Interviewer: The target is a DUF4174 domain-containing protein from Bacteriovoracales, possibly a single domain of it: MNSVILFSFLISGMLFSGEFRVIQCDETYHNLQSKVLKKNKFLAKDLKLQLQLKKEIQGCQLIGLDGGVKASSKKIFKLETLEALINSMPMRQAELREQGQNN

The starting nanobody, numbered sequentially along its chain, is: QVQLVESGGGSVQAGGSLRLSCAASGNISTIAIMGWFRQGPGKEREGVASINIKFGFTYYTDSVKGRFTISQDNAKNTIYLQMNSLKPEDTAMYFCAGAKSPDDLRPLPGAYDYWGRGTQVTVSS

Computed backbone of the complex, before any changes:
């Protein structure tokens, strides 16, 4: 996915989307979502999840490695729901194949 | 093969409501995202709303947020678009579409594999 890497310098303290999946949450849910990620830090790291404050939205949304919007919620995400969604995606399947090759 | 059949289009006064339906049949297990698109006179086809079938997550283009609601009835293999507070600029041919890939909820026409024939919505001032 060459085009994803080329747009990695996007704004607002956001890490390169090609390296991390980003949960964006509004002011109401950002801290609550942070607590969920901290309680599950190994899984959050394995899924390459980062959290970002985004005041313009209502609730939270998930941005994938390719920059696509994968999910939205009026509140926070449960991490098991994110895991199931992310594991269903082609880019996650490719990621897991690369990890297996390095083992 | 997949067949998508829209219904519920028609004419309505500005401020009115319509509910569109899209019934899916065939090899529908391959569909990850369903969406609604529209094409006004002389305009490009544009995304309106989408829904991830398995997880129920939705997306709306800014021009319809708060007015339109996409929903699904999986028992009937049908999605709906409830359109409230209709404006003349909502006048368009509305298309149901299905995407095999779950990559992006933003309804981008090039990402969709299956298309219905469309249903006309006309909103008079």
């Amino acid at each position: 996915m060459n085009s994803v890497i080329l747009f990695s310098f996007l704004i607002s303290g956001m890490l390169f989307s090609g390296e991390f999946r980003v949960i964006q949450c509004d002011e109401t849910y950002h801290n609550l979502q942070s607590k969920v990620l901290k309680k599950n830090k190994f899984l959050a790291k394995d899924l390459k999840l980062q959290l970002q404050l985004k005041k313009e939205i209502q609730g939270c949304q998930l941005i994938g490695l390719d920059g696509g919007v994968k999910a939205s919620s009026k509140k926070i995400f449960k991490l098991e729901t994110l895991e199931a969604l992310i594991n269903s995606m082609p880019m996650r399947q490719a990621e897991l194949r690369e990890q297996g090759q390095n083992n | 093969q997949v067949q998508l059949v829209e219904s519920g289009g028609g004419s309505v006064q500005a401020g009115g409501s319509l509910r569109l339906s899209c019934a899916a049949s065939g090899n529908i297990s391959t569909i990850a995202i369903m969406g609604w698109f529209r094409q006004g006179p002389g305009k490009e086809r544009e995304g309106v709303a989408s829904i991830n079938i398995k997880f129920g997550f939705t997306y709306y283009t800014d021009s319809v947020k708060g007015r339109f609601t996409i929903s699904q009835d999986n028992a009937k293999n049908t999605i709906y678009l409830q359109m409230n507070s209709l404006k003349p600029e909502d006048t368009a041919m509305y298309f149901c579409a299905g995407a095999k890939s779950p990559d992006d909820l933003r309804p981008l026409p090039g990402a969709y594999d299956y298309w219905g024939r469309g249903t006309q919505v006309t909103v008079s001032s």

Every structure and outcome here is computed, and none is measured. What does the binder mutation F57→L do?

Designer: It is predicted to weaken binding greatly. F57, in CDR2, rests against the target's A71, F77, T81 and L85, whereas the mutant has no reliable placement. Leucine is hydrophobic too, so this patch probably needs the larger, flat ring.

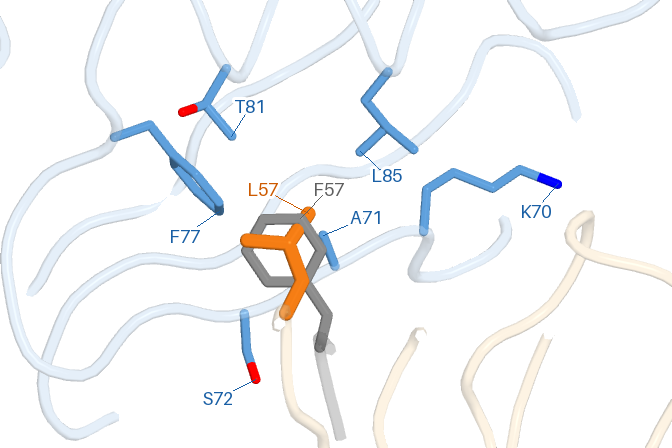
F57→L near target A71, F77, T81 and L85, with the old side chain gray, the new one orange and target residues blue. Throughout, dashed lines are the polar contacts of just the one model drawn; the text follows the consensus of the predictions, so the two can differ.

Interviewer: What about F55→S, F57→I, T58→S and D104→A together?

Designer: Predicted binding is far weaker, and the complex is uncertain. The mutant removes both CDR2 rings, including F55, which covers the target's A84 and L85. That loss of nonpolar surface is a plausible cause, though no mutation is isolated.

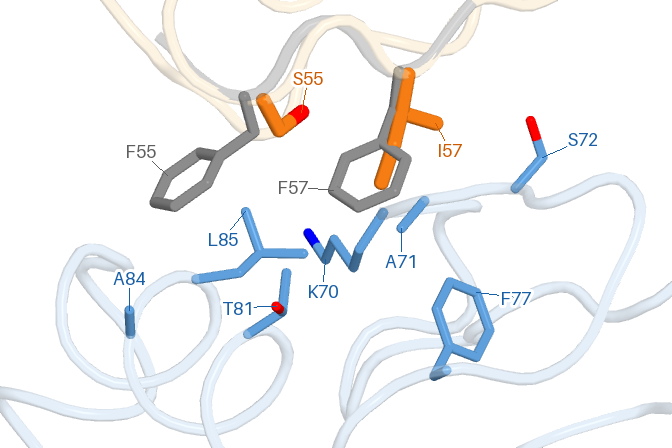
F57→I and F55→S, overlaid on the earlier pose, near target F77, A84 and L85.

Interviewer: And N52→M, F57→R, T58→V and D104→S?

Designer: These are predicted to impair binding, with no dependable pose. Arginine brings charge to F57's largely nonpolar site, which may be costly, but the other mutations could contribute.

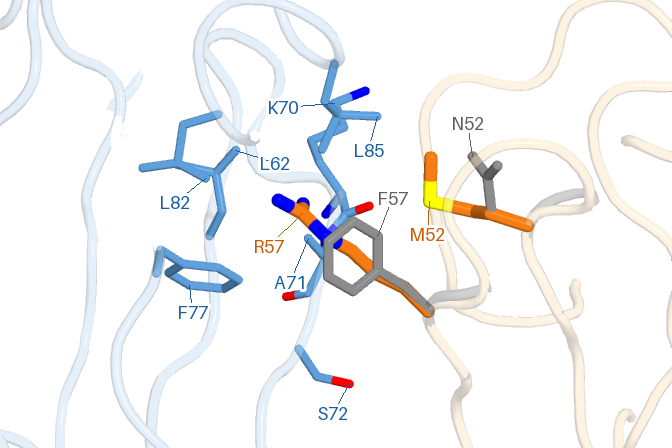
F57→R and N52→M, overlaid on the earlier pose, near target A71, F77 and L85.

Interviewer: Suppose F57→R comes with F55→L, D103→S and R106→Y.

Designer: That is predicted to be very damaging, leaving the pose unresolved. Both rings go again, while in CDR3 the mutant replaces D103, near the target's D66, and R106, which leans on the target's V69. Their separate effects are unknown.

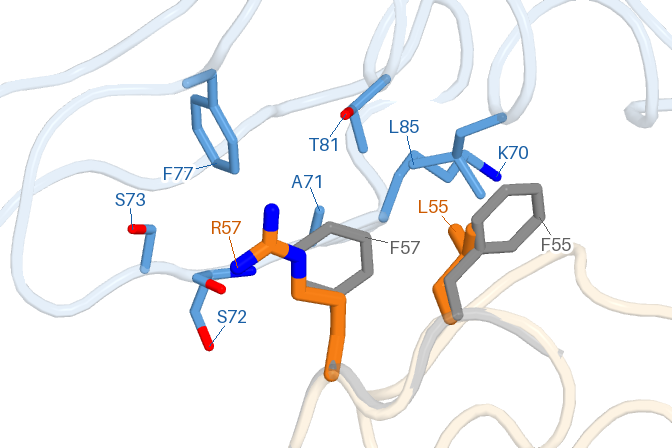
F57→R and F55→L, overlaid on the earlier pose, near target A71, F77 and L85.

Interviewer: How does L105→A fare?

Designer: Predicted binding is weaker. L105, in CDR3, forms a backbone-to-backbone hydrogen bond with the target's V69 and nestles against K70 and A71. Alanine could keep that bond, yet no trustworthy pose emerges, suggesting that the side chain's bulk matters.

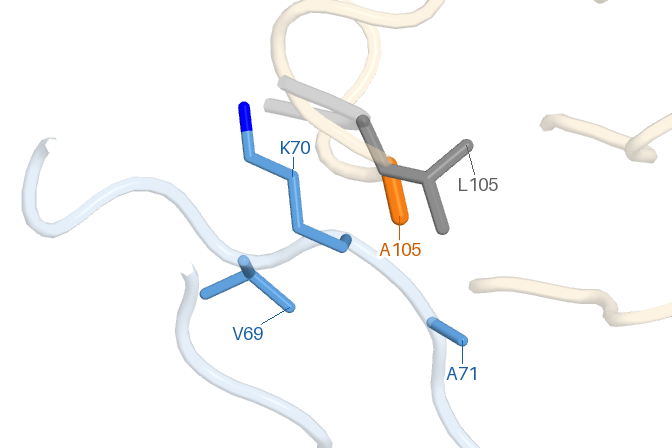
L105→A beside target V69, K70 and A71.

Interviewer: What about F55→S by itself?

Designer: It is predicted to weaken binding sharply, and the binder's position becomes unclear. Small, polar serine presumably cannot cover the target's helical A84 and L85 as the ring does.

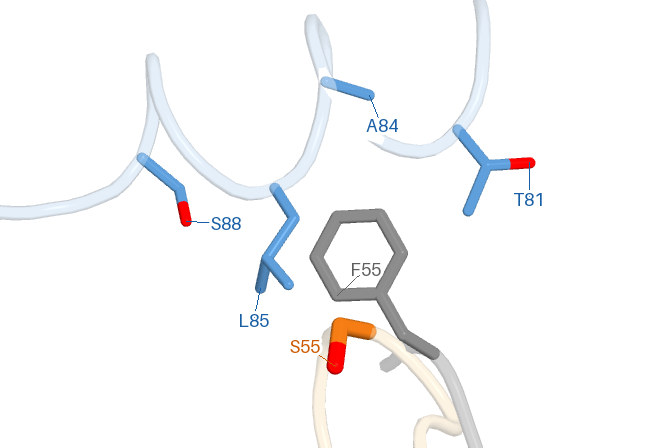
F55→S beside target A84, L85 and S88.

Interviewer: And N52→F?

Designer: This mutation is predicted to impair binding. N52, in CDR2, only grazes the target's L85, and the mutant finds no convincing pose. A ring might crowd the loop, but the contacts do not settle it.

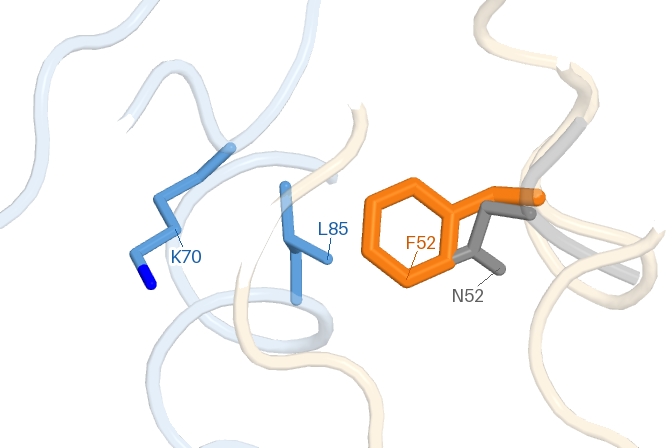
N52→F near target K70 and L85.

Interviewer: What happens with F55→L, Y59→F, D104→N and R106→H?

Designer: Predicted binding is weaker, with no credible placement, so the starting design remains the running best. Binder residues 59, 104 and 106 all adjoin the target's V69. Disturbing them could matter, as could losing the F55 ring.

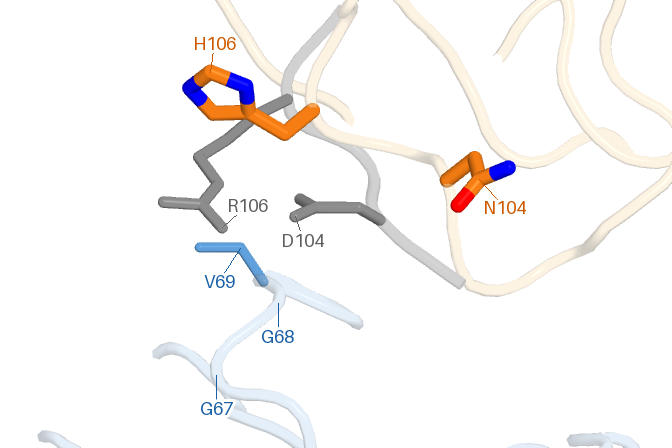
R106→H and D104→N, overlaid on the earlier pose, near target G67, G68 and V69.

Interviewer: How about D104→E?

Designer: It is predicted to strengthen binding, and becomes the running best. D104 lies against the target's G68 and hydrogen-bonds to the V69 backbone. Glutamate keeps the bond without the G68 contact in this model, and binder L105 gains contact with V69. The longer side chain may let CDR3 settle more snugly.

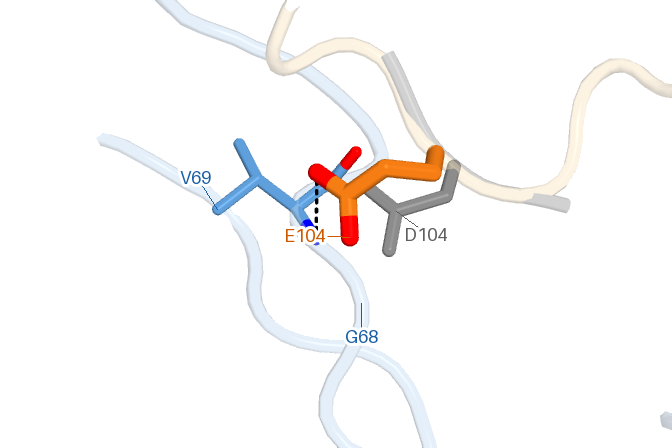
D104→E beside target G68 and V69.

Interviewer: What does T58→E do on that background?

Designer: It is predicted to improve binding and is carried forward. In the running best, this CDR2 threonine only brushes the target's S72, and glutamate does the same, so the contacts leave the gain unexplained.

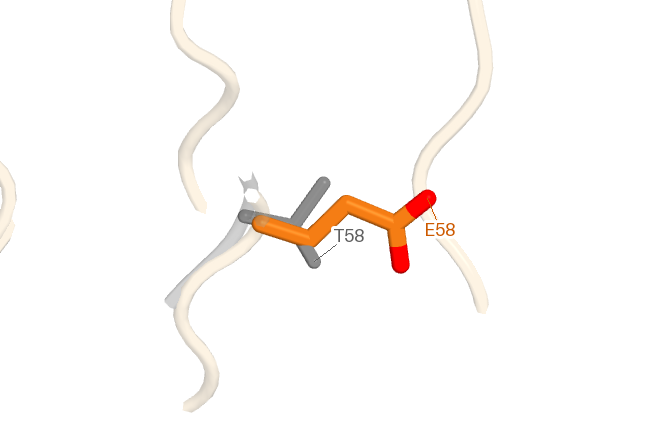
T58→E, with no target residue close enough to be drawn.

Interviewer: And A32→K?

Designer: It is predicted to be tolerated, with essentially no change, and is not kept. Neither residue at this CDR1 position touches the target consistently, which fits a neutral result.

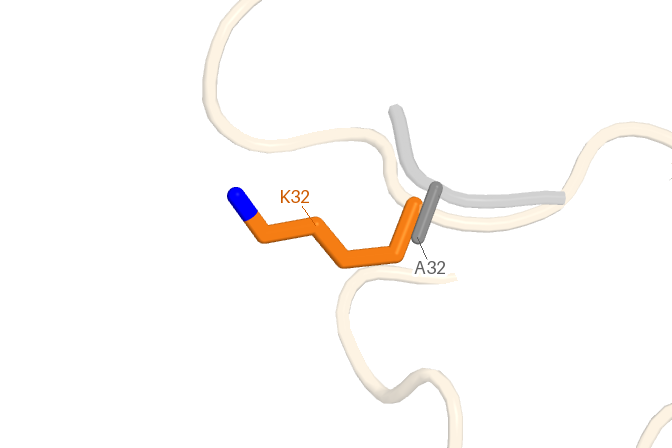
A32→K, with no target residue near enough to show.

Interviewer: What about F55→V, D103→E, L105→R and R106→L?

Designer: Predicted binding is much weaker, and the pose is lost. In the running best, D103 forms a salt bridge with the target's K70 but sits near the like-charged D66. Glutamate retains that likely repulsion, while arginine at 105 could repel K70. Losing F55 may also contribute.

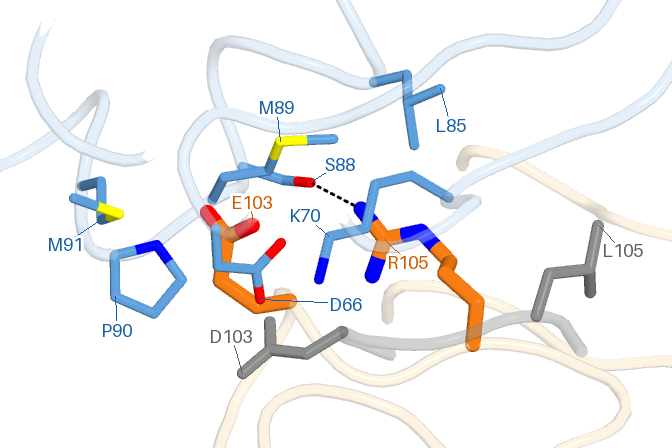
D103→E and L105→R near target D66, K70 and P90.

Interviewer: How does F57→L behave with E58 and E104 present?

Designer: It is again predicted to be highly damaging, without a reliable pose. The glutamates apparently cannot compensate for losing the ring against the target's A71, F77, T81 and L85.

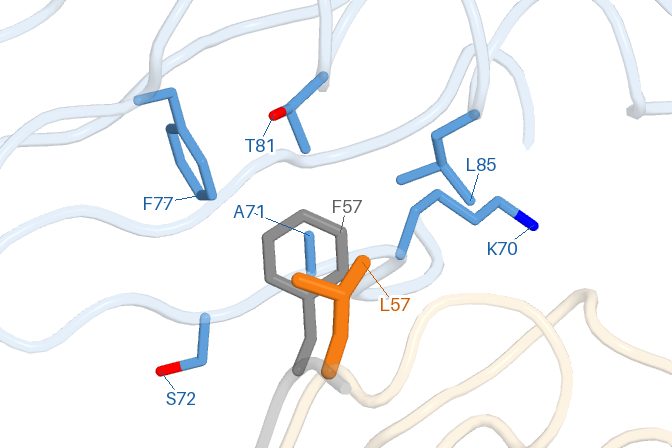
F57→L among target A71, F77, T81 and L85.

Interviewer: Take A99→S, D103→I, P109→R and A111→R together.

Designer: This CDR3 combination is predicted to be advantageous, and becomes the running best. I103 gives up the salt bridge but keeps a backbone hydrogen bond to the target's K70, adds contact with P90 and removes the negative charge near D66. That may explain the gain. The other mutated positions make no lasting target contact, but could act through loop shape, so the credit stays shared.

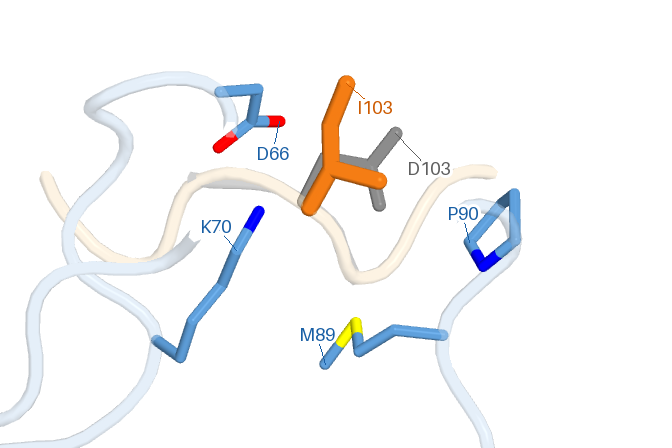
D103→I near target D66, K70, M89 and P90.

Interviewer: What does F57→R do alone?

Designer: It is predicted to impair binding severely, and no firm pose remains. Arginine probably fits the patch around the target's F77 and L85 poorly, lacking the phenyl ring and bringing a charge that is costly to bury.

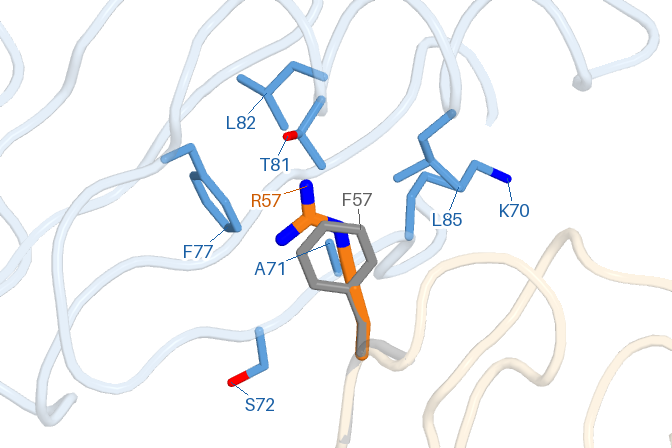
F57→R, overlaid on the earlier pose, near target A71, F77, T81 and L85.

Interviewer: And F57→Y, I103→V, E104→T and R106→I?

Designer: Predicted binding is far weaker, with an uncertain placement. Tyrosine keeps the ring but adds a hydroxyl, while the shorter residues at 103 and 104 may not reach the target's P90 and V69. Tyrosine cannot be judged separately.

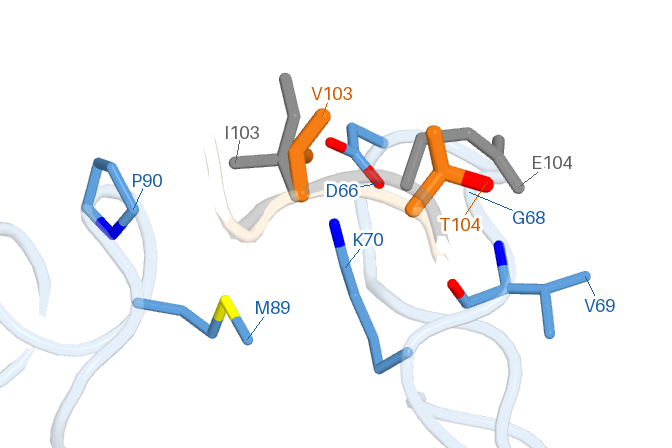
I103→V and E104→T, overlaid on the earlier pose, near target G68, V69 and P90.

Interviewer: What about F55→L alone?

Designer: It is predicted to weaken binding substantially. In the running best, F55 touches the target's A84, L85 and S88. Leucine keeps A84 and L85 but misses S88, and binder L105 loses its side-chain contact with V69. The ring's reach may help seat both loops.

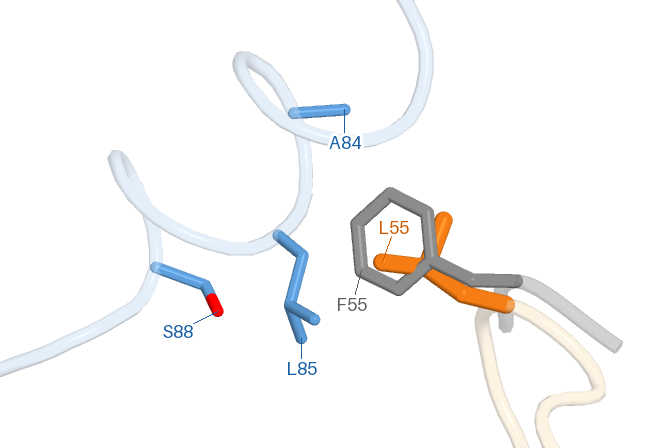
F55→L beside target A84, L85 and S88.

Interviewer: How do E58→R, Y59→W, L105→H and R106→S fare?

Designer: They are predicted to be very damaging, with no dependable pose. Y59, L105 and R106 all press against the target's V69, so reshaping them together may spoil that fit. The charge reversal at 58 could also matter.

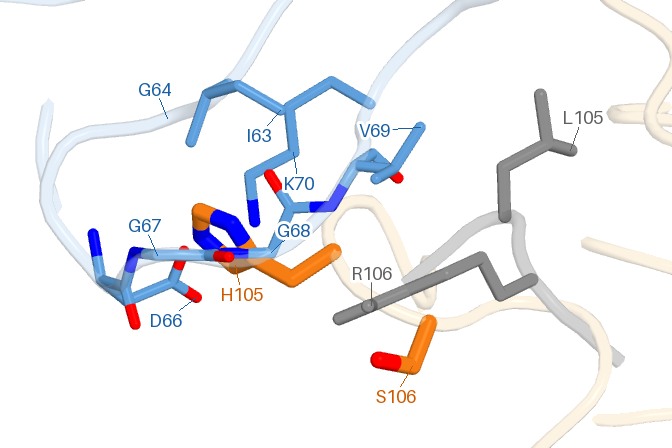
L105→H and R106→S, overlaid on the earlier pose, near target G68, V69 and K70.

Interviewer: Which design comes out best overall?

Designer: The one carrying T58→E, A99→S, D103→I, D104→E, P109→R and A111→R. Its predicted binding is far stronger than the starting design's, although the modelled interface is only moderately confident. Its sequence is: QVQLVESGGGSVQAGGSLRLSCAASGNISTIAIMGWFRQGPGKEREGVASINIKFGFEYYTDSVKGRFTISQDNAKNTIYLQMNSLKPEDTAMYFCAGSKSPIELRPLRGRYDYWGRGTQVTVSS

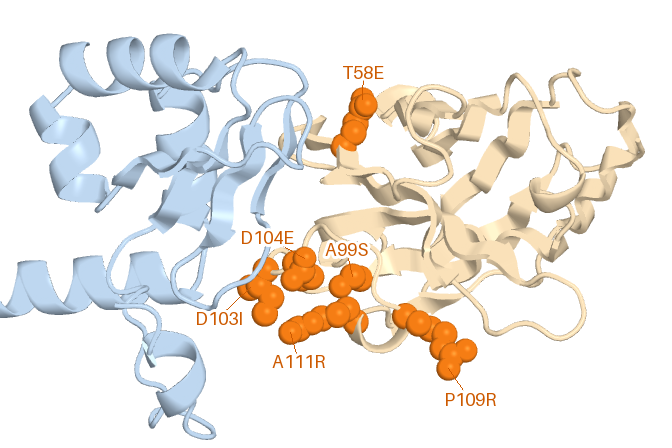
The whole final complex, with the target pale blue, the binder pale orange and side chains that differ from the start as orange spheres.

Interviewer: What does this target want from a binder?

Designer: The predictions favor phenylalanine at binder positions 55 and 57, covering the target's A71, F77, T81, A84, L85 and S88. In CDR3, they favor glutamate at 104 and leucine at 105, both hydrogen-bonded to the target's V69 backbone. Binder Y59 and R106 also flank V69, while P102 and I103 meet the target's M89 and P90, though none of these is tested alone. A nonpolar residue at 103 may suit the nearby target D66 better than an acid, and glutamate at 58 is favored for unclear reasons. The predictions argue against leucine or serine at 55, leucine or arginine at 57, alanine at 105 and phenylalanine at 52.